# Tuning an antibody Fv against a Rap1a immunity protein domain

The target is a Rap1a immunity protein domain-containing protein from Terriglobia.

Target sequence: MRHLPRLLMLVTIVSCPAAEQMKVGDLYKMCTSSNQIDKTACSFYVLGVFEGAGLGAGAVRDKSGTFRELKDKPFCVPEGLSSAAMELVVKMKMGEDLAVYPQDREMPAVSFVIGVIVHEFPCQKAN

Starting Fv, with VH and VL each numbered sequentially: VH: EVQLQQSGAEIVRSGASVKLSCAASGFTYDDLYIHWVKQRPEQGLEWIGWIDIETGKTAYAPKFQGKATMTADTSSNTAYLQLSRLTSEDTAVYFCNGVGQSDDGEPLNYWGQGTTLTVSS VL: DVLMTQTPLSLPVSLGDQASISCRSSQSLLGINGYNLLEWYLQKPGQSPKLLIYKASNRDSGVPDRFSGSGSGTDFTLKISRVEAEDLGVYYCFQVYSGHLTFGGGTKLEIK

Co-folded model of the target and the binder:
Amino acid sequence: MRHLPRLLMLVTIVSCPAAEQMKVGDLYKMCTSSNQIDKTACSFYVLGVFEGAGLGAGAVRDKSGTFRELKDKPFCVPEGLSSAAMELVVKMKMGEDLAVYPQDREMPAVSFVIGVIVHEFPCQKAN
Amino acid sequence: EVQLQQSGAEIVRSGASVKLSCAASGFTYDDLYIHWVKQRPEQGLEWIGWIDIETGKTAYAPKFQGKATMTADTSSNTAYLQLSRLTSEDTAVYFCNGVGQSDDGEPLNYWGQGTTLTVSS
Amino acid sequence: DVLMTQTPLSLPVSLGDQASISCRSSQSLLGINGYNLLEWYLQKPGQSPKLLIYKASNRDSGVPDRFSGSGSGTDFTLKISRVEAEDLGVYYCFQVYSGHLTFGGGTKLEIK
Repeated sequence: MRHLPRLLMLVTIVSCPAAEQMKVGDLYKMCTSSNQIDKTACSFYVLGVFEGAGLGAGAVRDKSGTFRELKDKPFCVPEGLSSAAMELVVKMKMGEDLAVYPQDREMPAVSFVIGVIVHEFPCQKAN
Repeated sequence: EVQLQQSGAEIVRSGASVKLSCAASGFTYDDLYIHWVKQRPEQGLEWIGWIDIETGKTAYAPKFQGKATMTADTSSNTAYLQLSRLTSEDTAVYFCNGVGQSDDGEPLNYWGQGTTLTVSS
Repeated sequence: DVLMTQTPLSLPVSLGDQASISCRSSQSLLGINGYNLLEWYLQKPGQSPKLLIYKASNRDSGVPDRFSGSGSGTDFTLKISRVEAEDLGVYYCFQVYSGHLTFGGGTKLEIK
């Protein structure tokens, strides 16, 4: 998510902070909030990163500009994994990291969530 | 100035409970975690758990589930460790370790002076 | 449950010697973003522990450059290039990778 579409930039006239990067600290506060709007925002953010990362792995361009699926996927989604289970893992990992390195709250949330996904859902190599 | 001030030494009878405190200053309010660490006489360090001062969320080592209860008072930036059903195995020094950052955003890892608990029979 | 094993248990040295302390974990401590989630602490006699090294190789503020941490995965080393009297005490490694944090058993650095 390095570049906003031109149309999305025009929509920011309605005070959307889409150009600002969500940070781990902000995501964690939403995920642990008692406020239902915040909890829902946490759920959709995590799901969006997960789905976007999955699509990105299937939409890599070669030298000719042709889309190709990655043969060595960076993570493998278990069939039937619930979005609630994914969110719980991400929330737990954020809490564990911030308890030791609170300064990590300034890290990009998208990078952290992808890191959790890659770390927790490795592709099973034979054996 | 960053400081963690722990409560004074305690002598408590077997079977009773005790509540130890750790008052933090010089950390930013909403980014402070307090870890509790046990050290028995002439022995190594054992991690008990952590508490997020702002939210009250906790994590415990399995050995201390049911033995230790961590709480916090956000308004005074103070963490508490309650130990229940004391036995001679609970005789130790208890340290608090503050993990957070300064007003300038510098990462901080500071330790209190320790509280000596003696459990008498 | 991550088991942390330190060697040696006791390390007698002369002042000015180089010292090396080993820490091994029962599983990899390589965490998210490629950092090894291991810390080193020094506890001098009668004092609280003090952080020396975080993320396996980074010195905490104010720690002399004679201290260095290295290693990755399951094997980690703390080195002291020239031991001074103020360095004597017990060294602990501490894994911060899992949700249940664990210390190593300690290595006592003492005069021969």

All structures and binding effects here are computed predictions, not measurements.

## Mutant 1

Q: Does VH Y33R strengthen binding to the target?

A: No, predicted binding gets far weaker, so the starting design remains the reference, the best design so far. In CDR-H1, VH Tyr33 lies against target Leu98, Ala99 and Pro102. With arginine, no reliable bound structure emerges. A charged, flexible side chain probably suits this nonpolar patch less than a ring does.

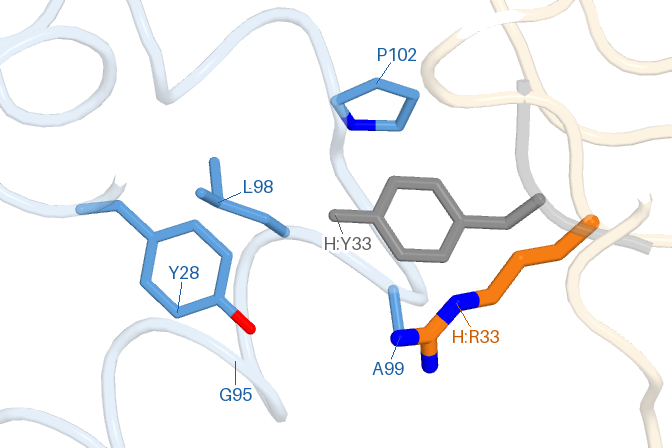
VH Y33R, old side chain gray and new orange, with target Leu98, Ala99, Pro102 and neighbours in blue. Here and below, any dashes link polar atoms that lie close in one sampled model; the description keeps to bonds found in a majority of the models.

## Mutant 2

Q: Can you tell me whether VH H35F / VL Y54R affects binding?

A: It seems to: modelled binding weakens sharply. In the reference, VH His35 hydrogen-bonds to the backbone of target Ala99, and the framework residue VL Tyr54 rests on target Tyr101. Phenylalanine cannot make that bond and arginine lacks the ring, but the mutant's placement is uncertain and either swap could be responsible.

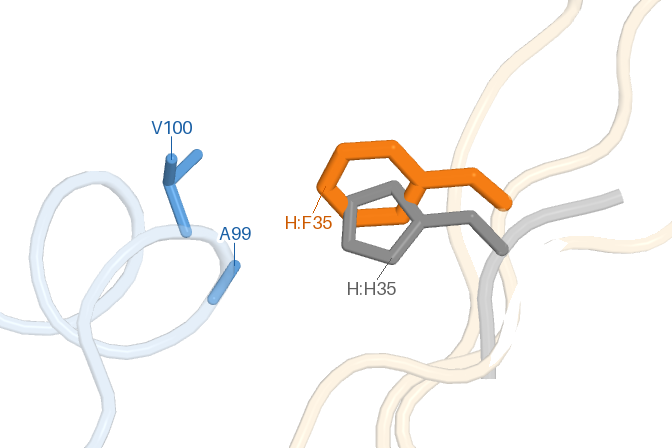
VH H35F beside target Ala99 and Val100.

## Mutant 3

Q: Quick question: does VL K55L make the Fv bind better?

A: No, it is predicted to bind far worse. VL Lys55 in CDR-L2 lies against target Tyr101, shares a backbone hydrogen bond with it and forms a salt bridge with target Asp104. The mutant has no trustworthy pose, but losing the charge pair is a plausible cause.

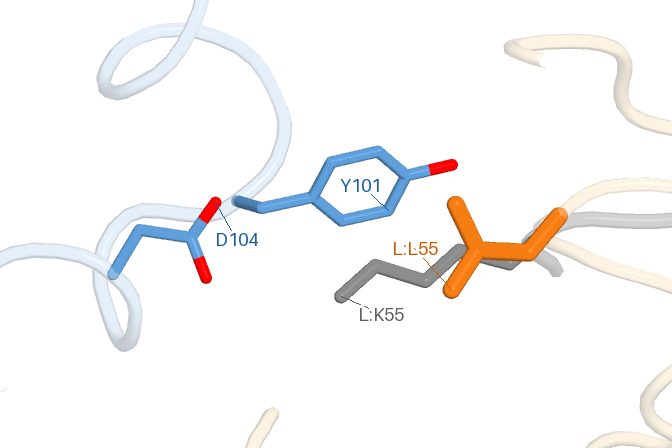
VL K55L with target Tyr101 and Asp104.

## Mutant 4

Q: Does VH Y33R / VL Y54F strengthen binding?

A: No, computed binding gets much weaker, with no dependable pose. The original tyrosines meet target Leu98, Ala99 and Pro102 from VH, and target Tyr101 from VL. Because VH Y33R is already very damaging alone, this says little about removing the VL Tyr54 hydroxyl.

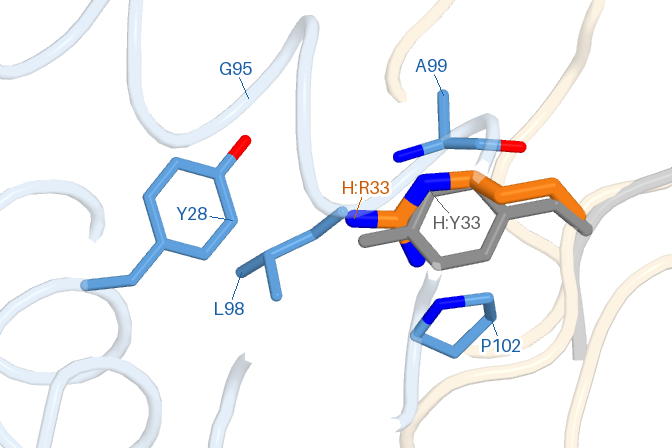
VH Y33R laid onto the reference pose, near target Leu98, Ala99 and Pro102.

## Mutant 5

Q: Can you tell me whether VH Q101E affects binding?

A: It doesn't appear to in the predictions, so the reference stands. VH Gln101 in CDR-H3 only grazes target Gln103 and Arg105. Glutamate settles against Gln103 and forms a salt bridge with Arg105, but the cost of stripping water from the charges may cancel the gain.

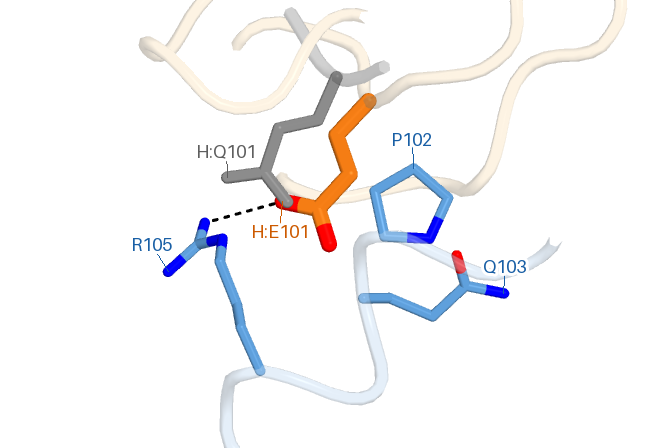
VH Q101E with target Pro102, Gln103 and Arg105.

## Mutant 6

Q: Does VH Y33Q / VL I32F make the Fv bind better?

A: No, it is expected to bind far worse, and cannot be placed with confidence. Glutamine removes the VH ring that covers target Leu98, Ala99 and Pro102. Phenylalanine adds bulk in CDR-L1, where VL Ile32 fits against target Phe112, Gly115, Val116 and His119. Lost packing, crowding or both may be at fault.

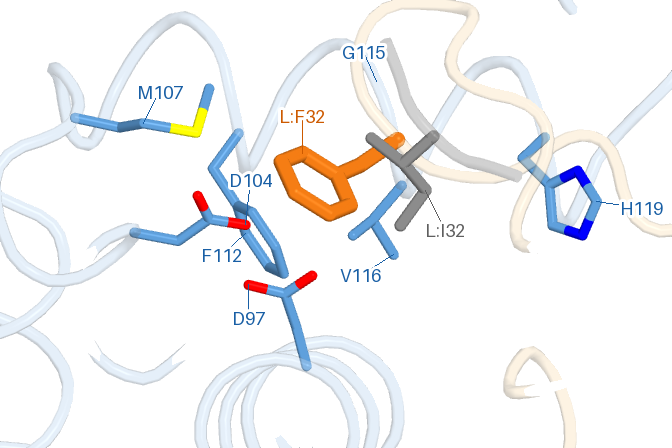
VL I32F among target residues including Phe112, Gly115, Val116 and His119.

## Mutant 7

Q: Does VH D31E strengthen binding?

A: No, predicted binding stays about the same, and aspartate is kept. At this CDR-H1 position, either acid leans on target Arg105 and forms a salt bridge with it, so the extra length seems to add nothing.

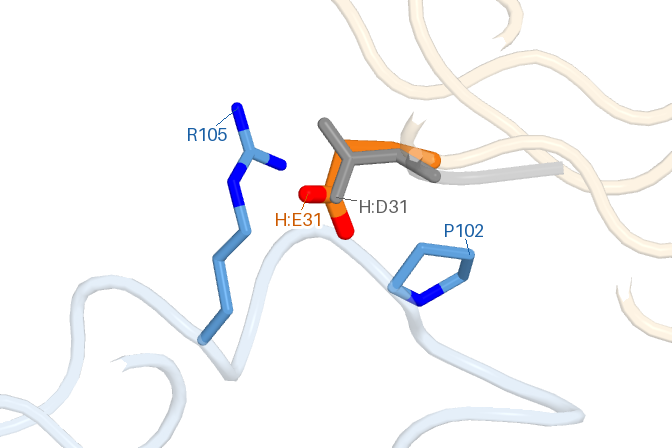
VH D31E near target Pro102 and Arg105.

## Mutant 8

Q: Can you tell me whether VL G99Y/L101V affects binding?

A: It seems to: computed binding weakens greatly, leaving no convincing complex. In CDR-L3, VL Gly99 only brushes target Glu96, as VL Leu101 does target Val100. Such faint contacts don't explain the loss. The loop's shape may depend on either original residue.

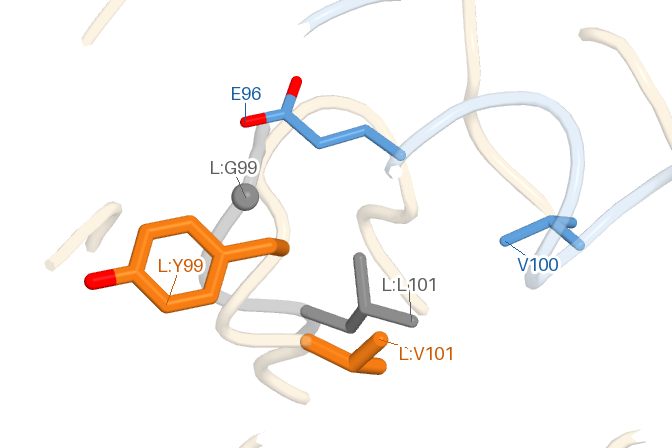
VL G99Y/L101V with target Glu96 and Val100.

## Mutant 9

Q: Quick question: does VH P107L make the Fv bind better?

A: Yes, predicted binding goes up, and this mutant becomes the reference. VH Pro107 in CDR-H3 hardly reaches target Gln103, whereas leucine presses against both Gln103 and target Tyr101. The longer nonpolar side chain probably fills space that proline leaves open.

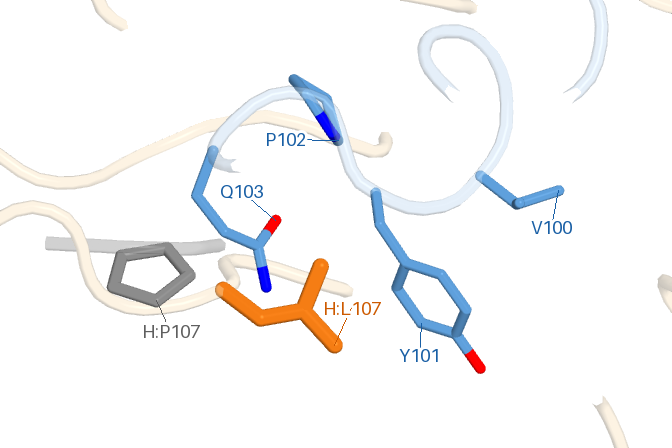
VH P107L beside target Val100, Tyr101, Pro102 and Gln103.

## Mutant 10

Q: Does VH Q101T / VL I32L strengthen binding?

A: No, modelled binding stays about the same, and neither swap is kept. VH Thr101 retains glutamine's contact with target Gln103 and adds hydrogen bonds to that residue's backbone and to target Arg105. VL Leu32 covers the same patch as isoleucine. Elsewhere, VH Asp31 gains contact with target Pro102, while VL Leu30 loses a backbone hydrogen bond with target His119. Gains and losses may offset each other.

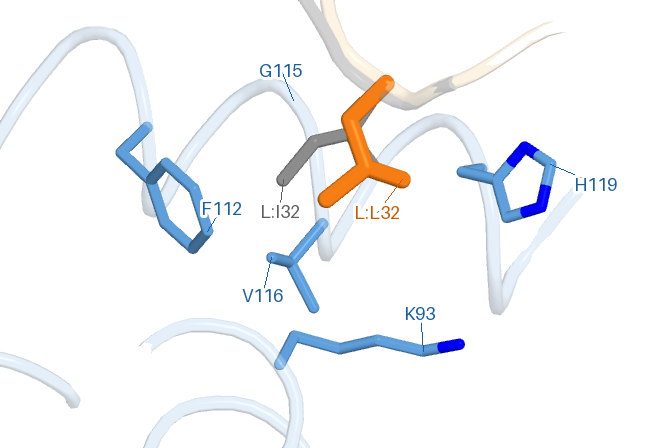
VL I32L facing target Phe112, Gly115, Val116 and His119.

## Mutant 11

Q: Can you tell me whether VL L101K affects binding?

A: It seems to: predicted binding weakens, so leucine stays. Leucine skims target Val100, and lysine skims both Val100 and target Glu96 without forming a salt bridge. The contacts offer no clear cause, though a charge may sit poorly in a partly enclosed spot.

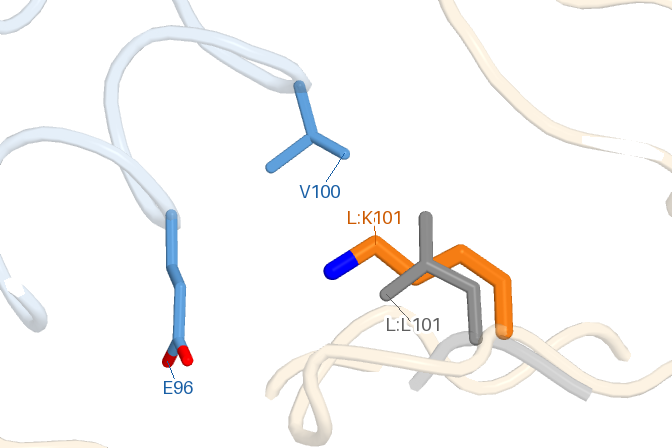
VL L101K near target Glu96 and Val100.

## Mutant 12

Q: Does VL I32P make the Fv bind better?

A: Yes, computed binding goes up, and the swap joins VH P107L in the reference. Proline keeps contact with target Phe112, Gly115 and Val116 but lets go of His119. Next door, VL Asn33 gains hydrogen bonds to target Asp97 and Asp104 and now touches Phe112. Proline's constrained backbone may help by positioning this neighbour.

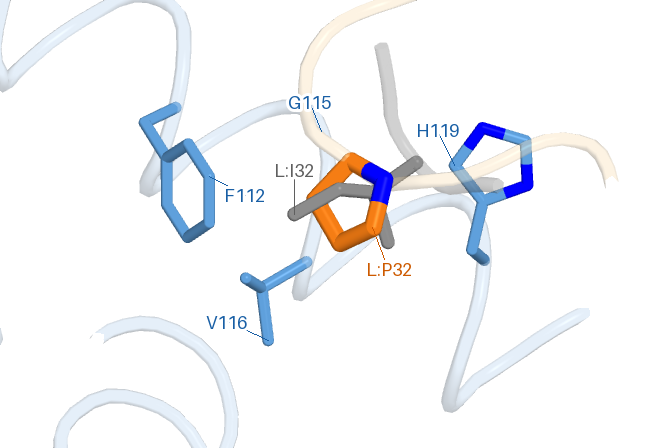
VL I32P with target Phe112, Gly115, Val116 and His119.

## Mutant 13

Q: Does VH D31E strengthen binding in this new reference?

A: No, predicted binding again stays about the same, and the swap is dropped. VH Asp31 now makes only glancing contact with target Pro102 and Arg105. Glutamate reaches far enough to rest on Arg105, but forms no salt bridge.

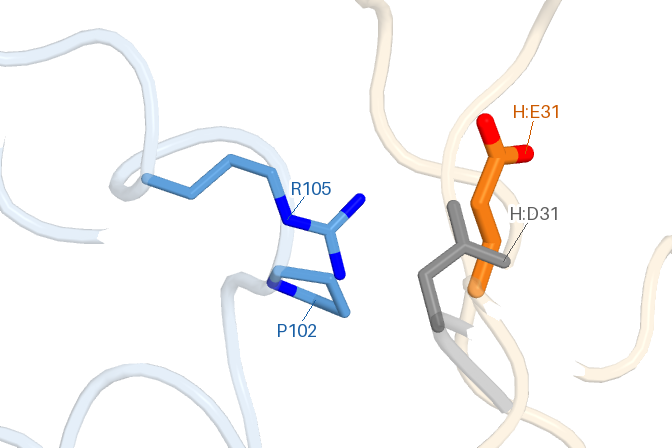
VH D31E beside target Pro102 and Arg105.

## Mutant 14

Q: Can you tell me whether VH W50F/K57N affects binding?

A: It seems to: modelled binding weakens, and the reference holds. In CDR-H2, VH Phe50 still meets target Ala99, though with a smaller ring than tryptophan's. VH Asn57 gives up lysine's faint contact with target Tyr28. Across the interface, VL Pro32 loses target Phe112, suggesting a shift in fit that either swap could cause.

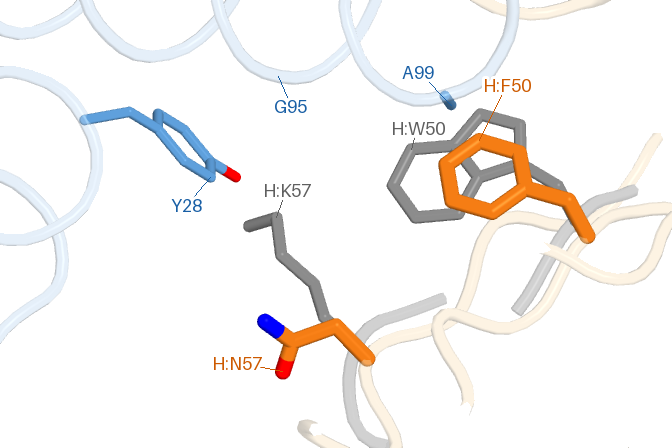
VH W50F/K57N with target Tyr28, Gly95 and Ala99.

## Mutant 15

Q: Quick question: does VH Y33F / VL L38I make the Fv bind better?

A: No, expected binding stays about the same, and neither swap carries forward. VH Phe33 keeps target Leu98 and Ala99 but loses Pro102, hinting that the ring matters more than the hydroxyl. At VL position 38 in CDR-L1, both side chains scarcely reach target Tyr101.

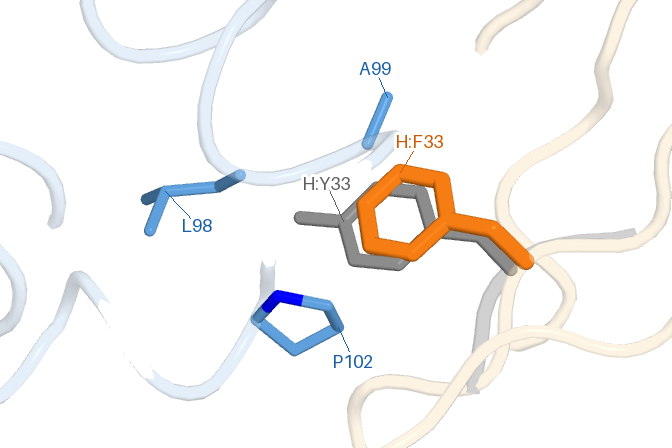
VH Y33F with target Leu98, Ala99 and Pro102.

## Mutant 16

Q: Does VH V99R / VL P32N strengthen binding?

A: Yes, it strengthens predicted binding, and both swaps enter the reference. In CDR-H3, VH Arg99 preserves valine's packing against target Val100 and Pro102 and adds a hydrogen bond to the Val100 backbone. VL Asn32 keeps target Val116 and regains His119 but leaves Phe112 and Gly115, while VL Asn33 loses its bonds to target Asp97 and Asp104. Arginine's new bond may contribute, but neither swap is tested alone, so the credit belongs to the pair.

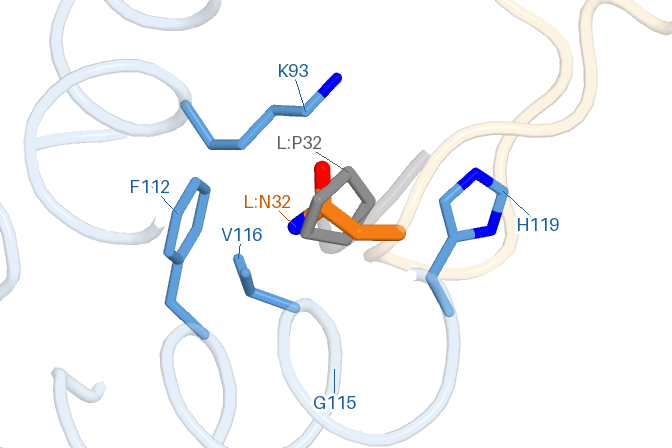
VL P32N near target Phe112, Gly115, Val116 and His119.

## What this target wants from a binder

The best design is mutant 16, which carries VH V99R/P107L and VL I32N relative to the start. It is predicted to bind far better than the starting Fv, with a confidently modelled interface.

Final Fv: VH: EVQLQQSGAEIVRSGASVKLSCAASGFTYDDLYIHWVKQRPEQGLEWIGWIDIETGKTAYAPKFQGKATMTADTSSNTAYLQLSRLTSEDTAVYFCNGRGQSDDGELLNYWGQGTTLTVSS VL: DVLMTQTPLSLPVSLGDQASISCRSSQSLLGNNGYNLLEWYLQKPGQSPKLLIYKASNRDSGVPDRFSGSGSGTDFTLKISRVEAEDLGVYYCFQVYSGHLTFGGGTKLEIK

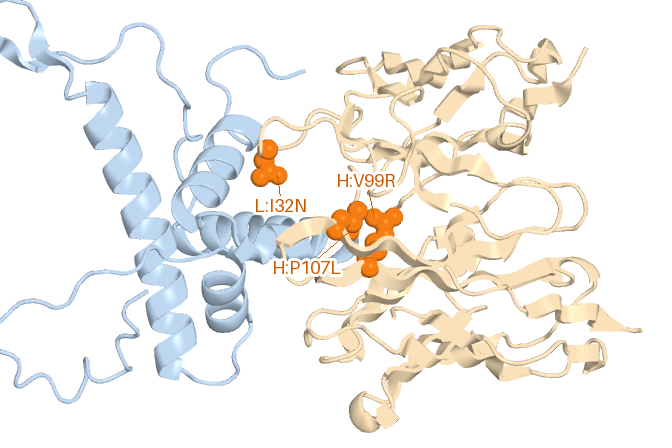
The whole final complex, with the target pale blue, the Fv pale orange and side chains that differ from the start as orange spheres.

The predictions favor a binder that surrounds the target stretch from Leu98 to Arg105. Target Tyr101 is central, enclosed by nonpolar or aromatic VL Leu37, Tyr54 and Val96 and by VH Leu107, which outperforms proline. VL Glu39 hydrogen-bonds to it, and VL Lys55 flanks it while offering target Asp104 a positive charge.

Around target Ala99, the favored designs keep aromatic rings at VH 33 and 50 and a hydrogen-bonding histidine at VH 35. At VH 99, the best has arginine, which both packs and bonds to the target backbone. Near target Arg105, acidic or polar side chains suit VH 31 and 101, but extra bonds bring no clear predicted gain. VL 32 accepts isoleucine, leucine, proline or asparagine in the combinations tried, so loop shape may matter more there than nonpolar surface.

The predictions argue against arginine at VH 33, leucine at VL 55 and lysine at VL 101. They also disfavor the pairs VH H35F / VL Y54R, VH Y33Q / VL I32F, VL G99Y/L101V and VH W50F/K57N, without showing which swap in each does the harm.